# Editing a nanobody against the sulfurtransferase TusA

The target is the sulfurtransferase TusA from Gammaproteobacteria: MTTHTLDARRLLCPMPVIKLQNLVKNCQSGDRIEITCTDPGTQQDIPMWCKIFKHEVSIVSENNSEWLFVIIVN

The starting nanobody, numbered sequentially along its chain, is: EVQLQASGGGLVQPGGSLRLSCAASGINFRSHSVSWYRQAPGKQREVVATIFASGSIVYQDSVEGRFTISRDMAKNTVYLQMNSLKPEDTAVYFCNALLVKGLPTDYWGQGTQVTVSS

Backbone model:
Amino acid sequence: MTTHTLDARRLLCPMPVIKLQNLVKNCQSGDRIEITCTDPGTQQDIPMWCKIFKHEVSIVSENNSEWLFVIIVN
Amino acid sequence: EVQLQASGGGLVQPGGSLRLSCAASGINFRSHSVSWYRQAPGKQREVVATIFASGSIVYQDSVEGRFTISRDMAKNTVYLQMNSLKPEDTAVYFCNALLVKGLPTDYWGQGTQVTVSS
Repeated sequence: MTTHTLDARRLLCPMPVIKLQNLVKNCQSGDRIEITCTDPGTQQDIPMWCKIFKHEVSIVSENNSEWLFVIIVN
Repeated sequence: EVQLQASGGGLVQPGGSLRLSCAASGINFRSHSVSWYRQAPGKQREVVATIFASGSIVYQDSVEGRFTISRDMAKNTVYLQMNSLKPEDTAVYFCNALLVKGLPTDYWGQGTQVTVSS
């Protein structure tokens, strides 16, 4: 299990999802991704993308218009 | 009752174009993400393109620049315009609608065959 960090602050949707998709290509099942976002649209799009690809996802923190998502790769 | 109707498949030559349609009843695409999947013989089903309820769009690398997903909210229909088709695009194409909130319940349309061959 490896933890990956992705800074997607100041990016507008769909860009955070695109970057997440590209990162996941280099991940193995069970890897952890921590992605930080500032576009409020990511609260809908990141979890939805995770559902489509069967990844686990949670919002770990929500602070000063920054959202941290933790994703466990399927 | 929720129904998704996928259509528009066919036989085309390499470099050709097709437009797939996924018409829905019983759901409103405003509250669902819609994805096109494909499955070639002997391969696993894969996501090709997604349009989120928000309107954001994401493509698989192998089709980006060639395929365009769009939706018509008035007709409650999602389209996949496929240009510059290659033999490797040959597959059964399925549409899938996934609810934004609530249980992870999704709906599948019947497949439509796309064959790219000379």

However plausible they seem, all the structures and binding effects here are computed rather than measured.

## Mutant 1

How does changing the binder's Val100 to Trp affect predicted binding?

It erodes it severely. In the starting design, Val100 in CDR3 rests against the target's Gln44 and Met48. The mutant cannot be placed reliably on the target, suggesting that the large indole ring does not fit here. The starting design remains the running best.

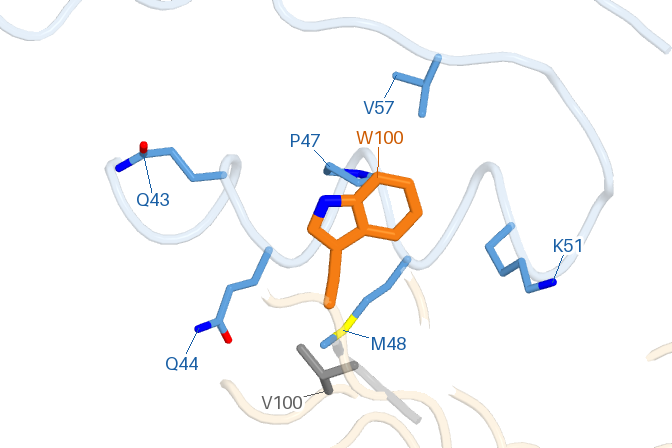
Val100 to Trp near the target's Gln44, Pro47 and Met48, with the old side chain gray, the new one orange and target residues blue. The close-ups each come from a single predicted structure, whose polar contacts are dashed; only those that persist from model to model count as bonds in the text.

## Mutant 2

If I may ask, does changing the binder's Ser33 to Trp loosen its predicted hold?

Yes, greatly. Ser33 in CDR1 lies against the target's Met48, and with Trp no dependable binding arrangement emerges. Other binder side chains already surround that methionine, so room is probably scarce. The edit is dropped.

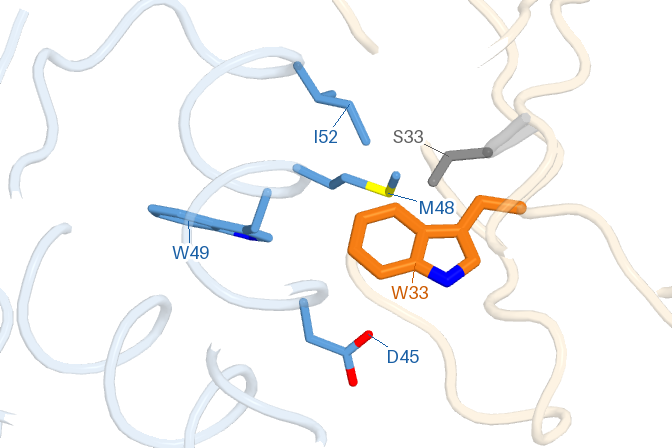
Ser33 to Trp near the target's Asp45, Met48, Trp49 and Ile52.

## Mutant 3

Are the binder edits Ser35 to Tyr, Ser54 to His and Val58 to Tyr likely to harm binding?

Yes, they are predicted to be very harmful, and none is kept. Ser35 in CDR1 grazes the target's Ile52, while in CDR2 Ser54 hydrogen-bonds to the target's Asp45 and Val58 meets its Val17. With rings at all three positions, the binder's placement becomes uncertain. Crowding or a lost hydrogen bond could be responsible.

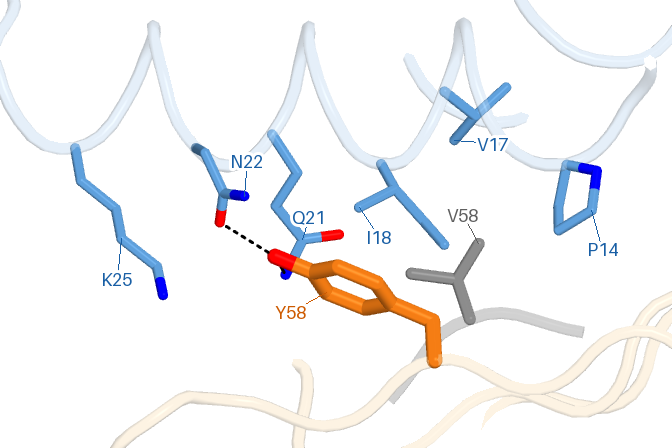
Val58 to Tyr near the target's Val17, Ile18 and Gln21.

## Mutant 4

What does changing the binder's Phe52 to Gly do to predicted binding?

It weakens it sharply, so Phe stays. This CDR2 ring nestles against the target's Met48 and Trp49, good nonpolar partners for an aromatic group. Gly removes the side chain entirely, and the mutant finds no convincing fit, suggesting that the ring is an anchor.

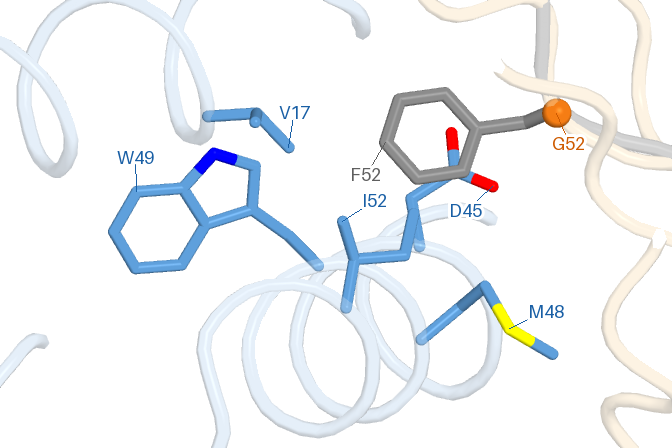
Phe52 to Gly, overlaid on the earlier pose, near the target's Met48 and Trp49.

## Mutant 5

Do the binder edits Ser33 to Phe, Phe52 to Glu and Tyr59 to Gly reduce its predicted hold?

Yes, drastically, and all are discarded. The modelled complex becomes unreliable. Phe33 adds bulk beside the target's Met48, and Glu52 puts a charge where a ring met the target's Met48 and Trp49. Tyr59 in CDR2 bonds to the target's Gln21 through a backbone hydrogen bond, which a flexible Gly might unsettle. Their separate effects are unknown.

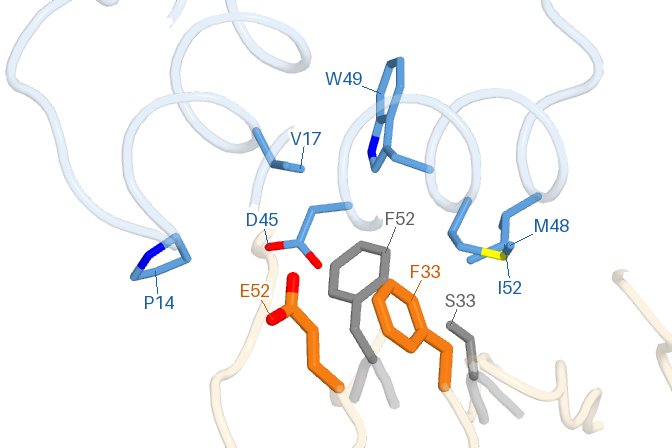
Phe52 to Glu and Ser33 to Phe near the target's Asp45, Met48 and Trp49.

## Mutant 6

Is binding likely to suffer from the binder edits Ser33 to Thr, Phe52 to Tyr and Tyr59 to Val?

Yes, a large loss is predicted, and the running best stands. Thr adds only a methyl beside the target's Met48, and Tyr only a hydroxyl to the ring by its Trp49. Val branches close to the backbone at the link to the target's Gln21. Yet no credible pose results. The fit may be very tight, though any of the edits could be the cause.

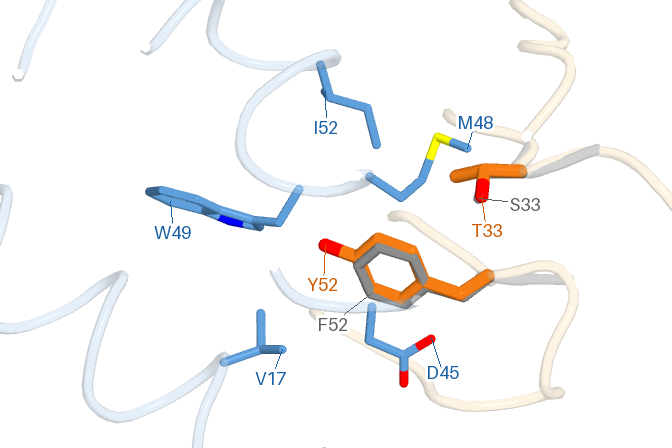
Phe52 to Tyr and Ser33 to Thr, overlaid on the earlier pose, near the target's Met48, Trp49 and Ile52.

## Mutant 7

How does predicted binding respond to changing the binder's Phe52 to His?

It falls steeply, and the edit is dropped. His keeps a flat ring, but a smaller, more polar one, and the mutant has no trustworthy placement. The target's Met48 and Trp49 appear to need Phe's size and nonpolar surface as well as its flatness.

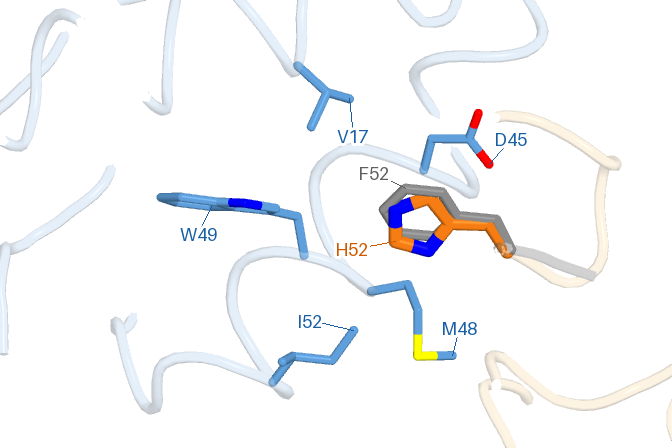
Phe52 to His, overlaid on the earlier pose, near the target's Met48 and Trp49.

## Mutant 8

May I ask whether the binder edits Ser54 to His, Leu98 to Tyr and Leu99 to Trp weaken its predicted hold?

Yes, the hold is reduced, and none is kept. In CDR3, Leu98 lies against the target's Met48, Lys51 and Ile52, while Leu99 only brushes its Met48 and Lys51. Larger rings may crowd this helix, and His54 gives up the hydroxyl that bonds to the target's Asp45. The pose is too uncertain to tell which matters.

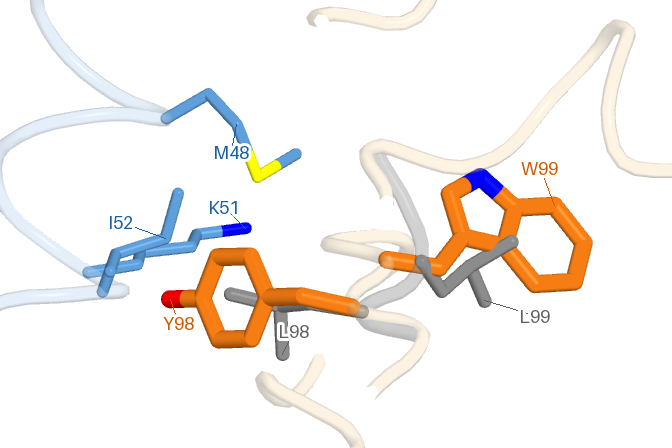
Leu98 to Tyr and Leu99 to Trp, overlaid on the earlier pose, near the target's Met48, Lys51 and Ile52.

## Mutant 9

Are the binder edits Ser33 to His, Leu98 to Ile and Leu99 to Ile likely to be harmful?

Yes, predicted binding is far poorer, and the starting design is still the running best. All three positions border the target's Met48, and the mutant cannot be positioned with confidence. The Ile edits change shape without adding size, so His33 is the likelier source of crowding, though it is not tested alone.

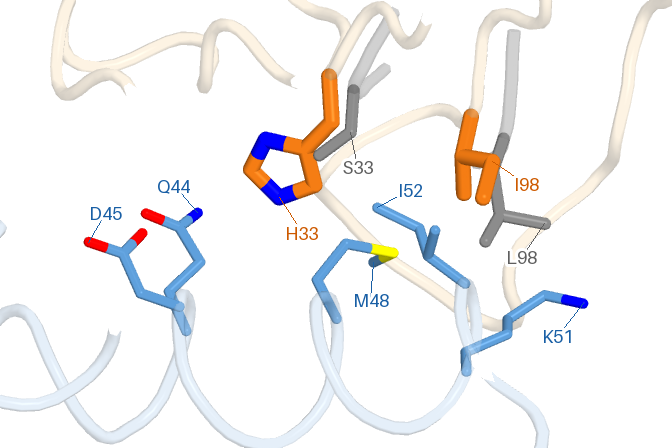
Leu98 to Ile and Ser33 to His near the target's Met48, Lys51 and Ile52.

## Mutant 10

What happens to predicted binding when the binder's Ser54 changes to Thr?

It improves, and this mutant becomes the running best. Thr retains a hydroxyl and keeps the hydrogen bond to the target's Asp45. It also settles against the target's Gln44 and Asp45, so the extra methyl probably fills spare space while preserving the polar link.

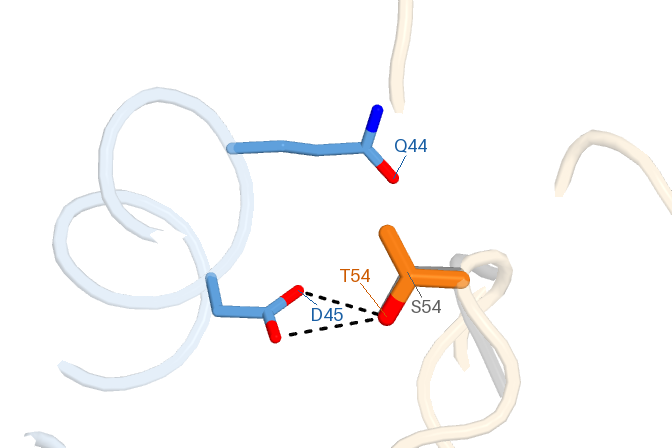
Ser54 to Thr beside the target's Gln44 and Asp45.

## Mutant 11

Do the binder edits Phe52 to Leu, Ala53 to Leu and Thr54 to Ser loosen its predicted hold?

Yes, severely, so the running best keeps Thr54. No reliable pose is found. Leu52 lacks the ring that lies against the target's Asp45, Met48 and Trp49, while Leu53 enlarges a residue that just reaches its Gln44. Ser54 allowed a defined pose in the starting design, so the leucines are the stronger suspects.

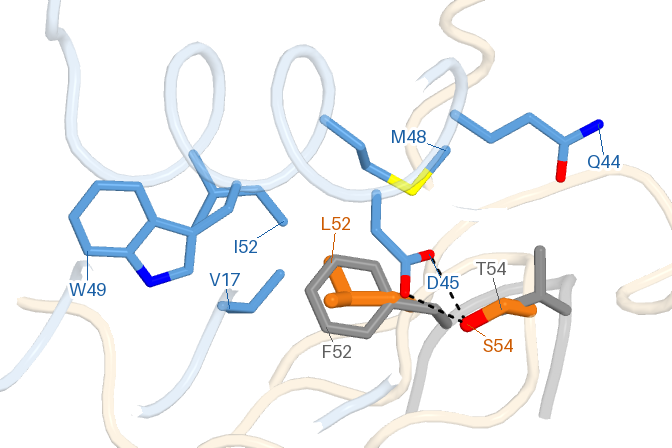
Phe52 to Leu and Thr54 to Ser near the target's Gln44, Asp45, Met48 and Trp49.

## Mutant 12

Is harm to binding likely from the binder edits Phe29 to Leu, Ile57 to Lys and Leu98 to Ile?

No, they are predicted to help, and all three enter the running best. Position 29 in CDR1 has no lasting target contact either way, and position 57 in CDR2 still only skims the target's Pro14. Ile98 meets the target's Met48 and Lys51 as Leu did, while the binder's Val100 loses its contact with that Met48. These contacts do not explain the gain.

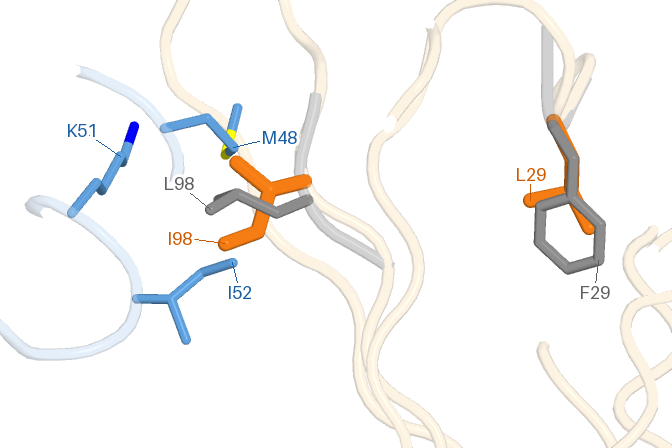
Leu98 to Ile and Phe29 to Leu, with the target's Met48, Lys51 and Ile52.

## Mutant 13

How do the binder edits Val58 to Ile, Leu99 to Glu and Leu103 to Met change predicted binding?

They leave it about as it is and are not adopted. Ile58 reaches the target's Ile18 as well as its Val17, but the binder's framework Val47 loses contact with the target's Ile52. Glu99, like Leu, only grazes the target's Met48, and position 103 in CDR3 makes no steady contact as either residue.

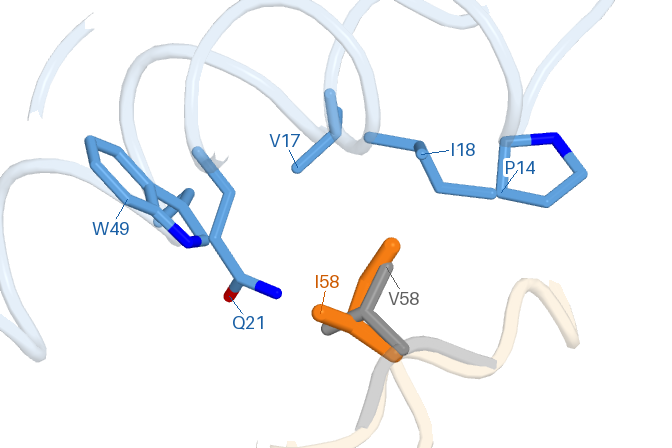
Val58 to Ile near the target's Val17, Ile18 and Gln21.

## Mutant 14

If I may ask, does changing only the binder's Val58 to Ile reduce its predicted hold?

No, the hold is essentially unaffected, and Val stays. The longer side chain again adds the target's Ile18 to the contact with its Val17. This nonpolar patch seems to accept either residue, and an extra contact need not bring a benefit.

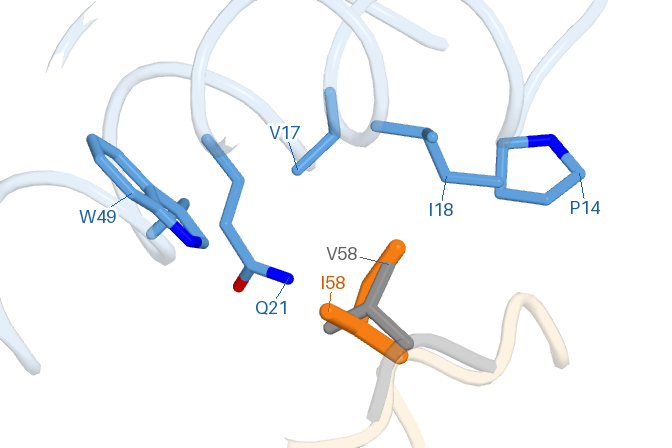
Val58 to Ile beside the target's Val17 and Ile18.

## Mutant 15

Are the binder edits His32 to Tyr, Val100 to Ala and Asp106 to Glu likely to hurt binding?

No, a benefit is predicted, giving a new running best. Val100 rested on the target's Gln44, whereas Ala only lightly touches its Gln44 and Met48. Positions 32 in CDR1 and 106 in CDR3 have no stable target contact before or after. A smaller residue at 100 may ease the fit, consistent with the Trp result, but no edit can be credited individually.

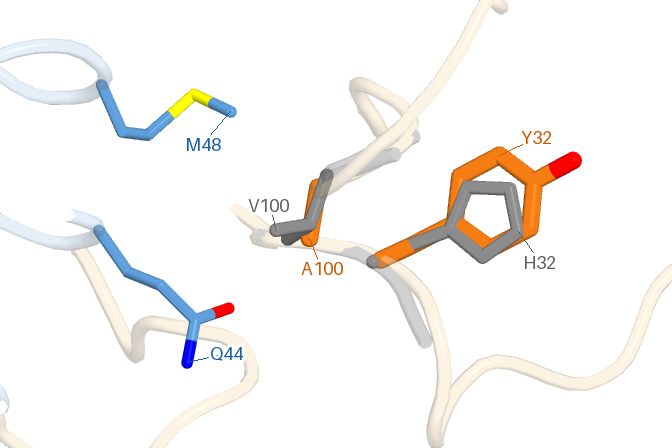
Val100 to Ala and His32 to Tyr, with the target's Gln44 and Met48.

## Mutant 16

What do the binder edits Ser56 to Lys, Val58 to Leu and Ala100 to Met do to predicted binding?

They erode it greatly and are set aside. Ser56 in CDR2 sits against the target's Pro14 and hydrogen-bonds to its Asp45. Lys offers Asp45 a complementary charge but may be too long for the space. Leu58 reshapes the side chain by the target's Val17, and Met100 adds bulk near its Gln44 and Met48. With the pose in doubt, the cause is unresolved.

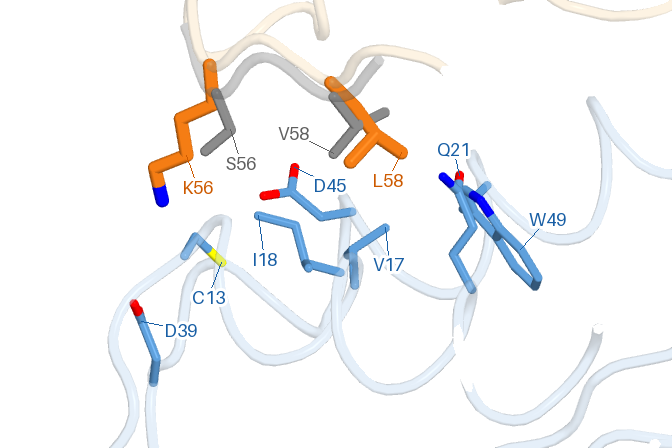
Val58 to Leu and Ser56 to Lys near the target's Val17, Ile18 and Asp45.

## Mutant 17

Do the binder edits Leu99 to Glu, Leu103 to Met and Pro104 to Glu weaken its predicted hold?

No, the hold becomes firmer, and this is now the running best. Unlike Leu103, Met103 lies against the target's Pro47, Met48 and Lys51, with a backbone hydrogen bond to that lysine. Glu99 still just brushes the target's Met48, and position 104 remains without steady contact.

Met103 made no such contacts in mutant 13. Removing the rigid Pro104 may let CDR3 bring it to the helix, although the edits kept from mutant 15 could also matter.

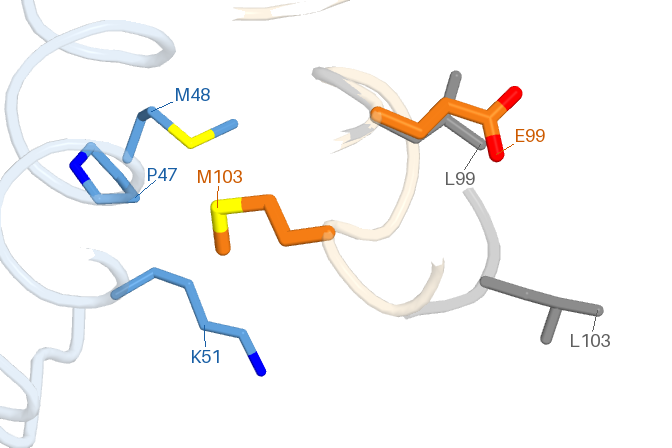
Leu103 to Met and Leu99 to Glu near the target's Pro47, Met48 and Lys51, with the old binder overlaid on the new pose.

## Mutant 18

Are the binder edits Phe52 to Asp, Tyr59 to Glu and Glu99 to Gln likely to impair binding?

Yes, a major loss is predicted, and the running best is unchanged. The mutant has no dependable pose. Asp52 removes the ring from the target's Met48 and Trp49 and may repel its Asp45, making it the leading suspect. Effects from Glu59, at the backbone link to the target's Gln21, and Gln99, near its Met48, cannot be excluded.

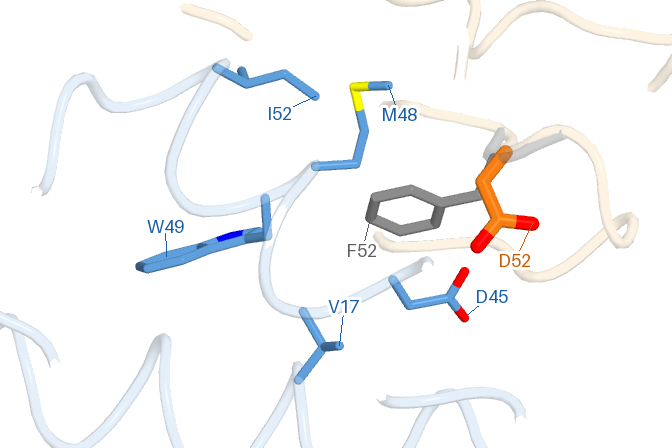
Phe52 to Asp, overlaid on the earlier pose, near the target's Asp45, Met48 and Trp49.

## What does TusA want from a binder?

The best design overall is mutant 17, which carries the edits of mutants 10, 12 and 15 along with its own. It has a confidently modelled interface and is predicted to bind far better than the starting design.

Its sequence is: EVQLQASGGGLVQPGGSLRLSCAASGINLRSYSVSWYRQAPGKQREVVATIFATGSKVYQDSVEGRFTISRDMAKNTVYLQMNSLKPEDTAVYFCNAIEAKGMETEYWGQGTQVTVSS

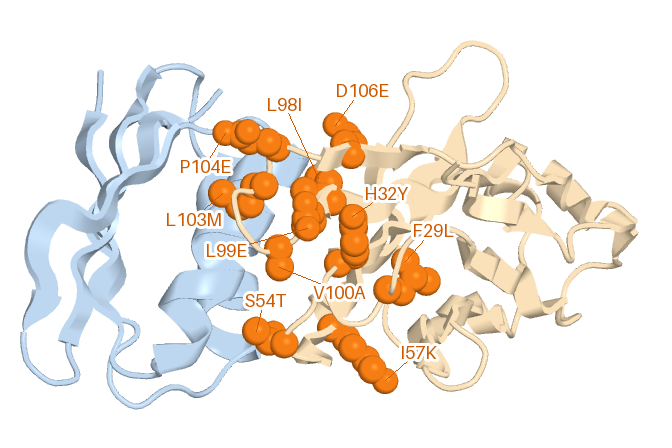
The final complex, with the target pale blue, the binder pale orange and side chains that differ from the start as orange spheres.

The predictions favor nonpolar cover around the target's helical Met48, provided by the binder's Phe52, Ile98 and Met103, with a small Ser33 alongside. Phe52 also meets the target's Trp49, and every mutant replacing it fares far worse. Met103 reaches the target's Pro47 and Lys51 only in a suitable loop context.

At the target's Asp45, the predictions favor small hydroxyl-bearing side chains, Thr54 and Ser56 on the binder. The target's Val17 takes Val or Ile at binder position 58. The binder's Val47 against the target's Ile52 and Phe53, the backbone hydrogen bond from its Tyr59 to the target's Gln21, and the salt bridge from its Asp61 to the target's Lys25 all persist, though none is tested alone.

The changes to avoid, on these predictions, are loss of the binder's Phe52 ring and bulky residues at its positions 33 and 100. Large side chains at 54 and 56 also look risky, although they appear only alongside other edits.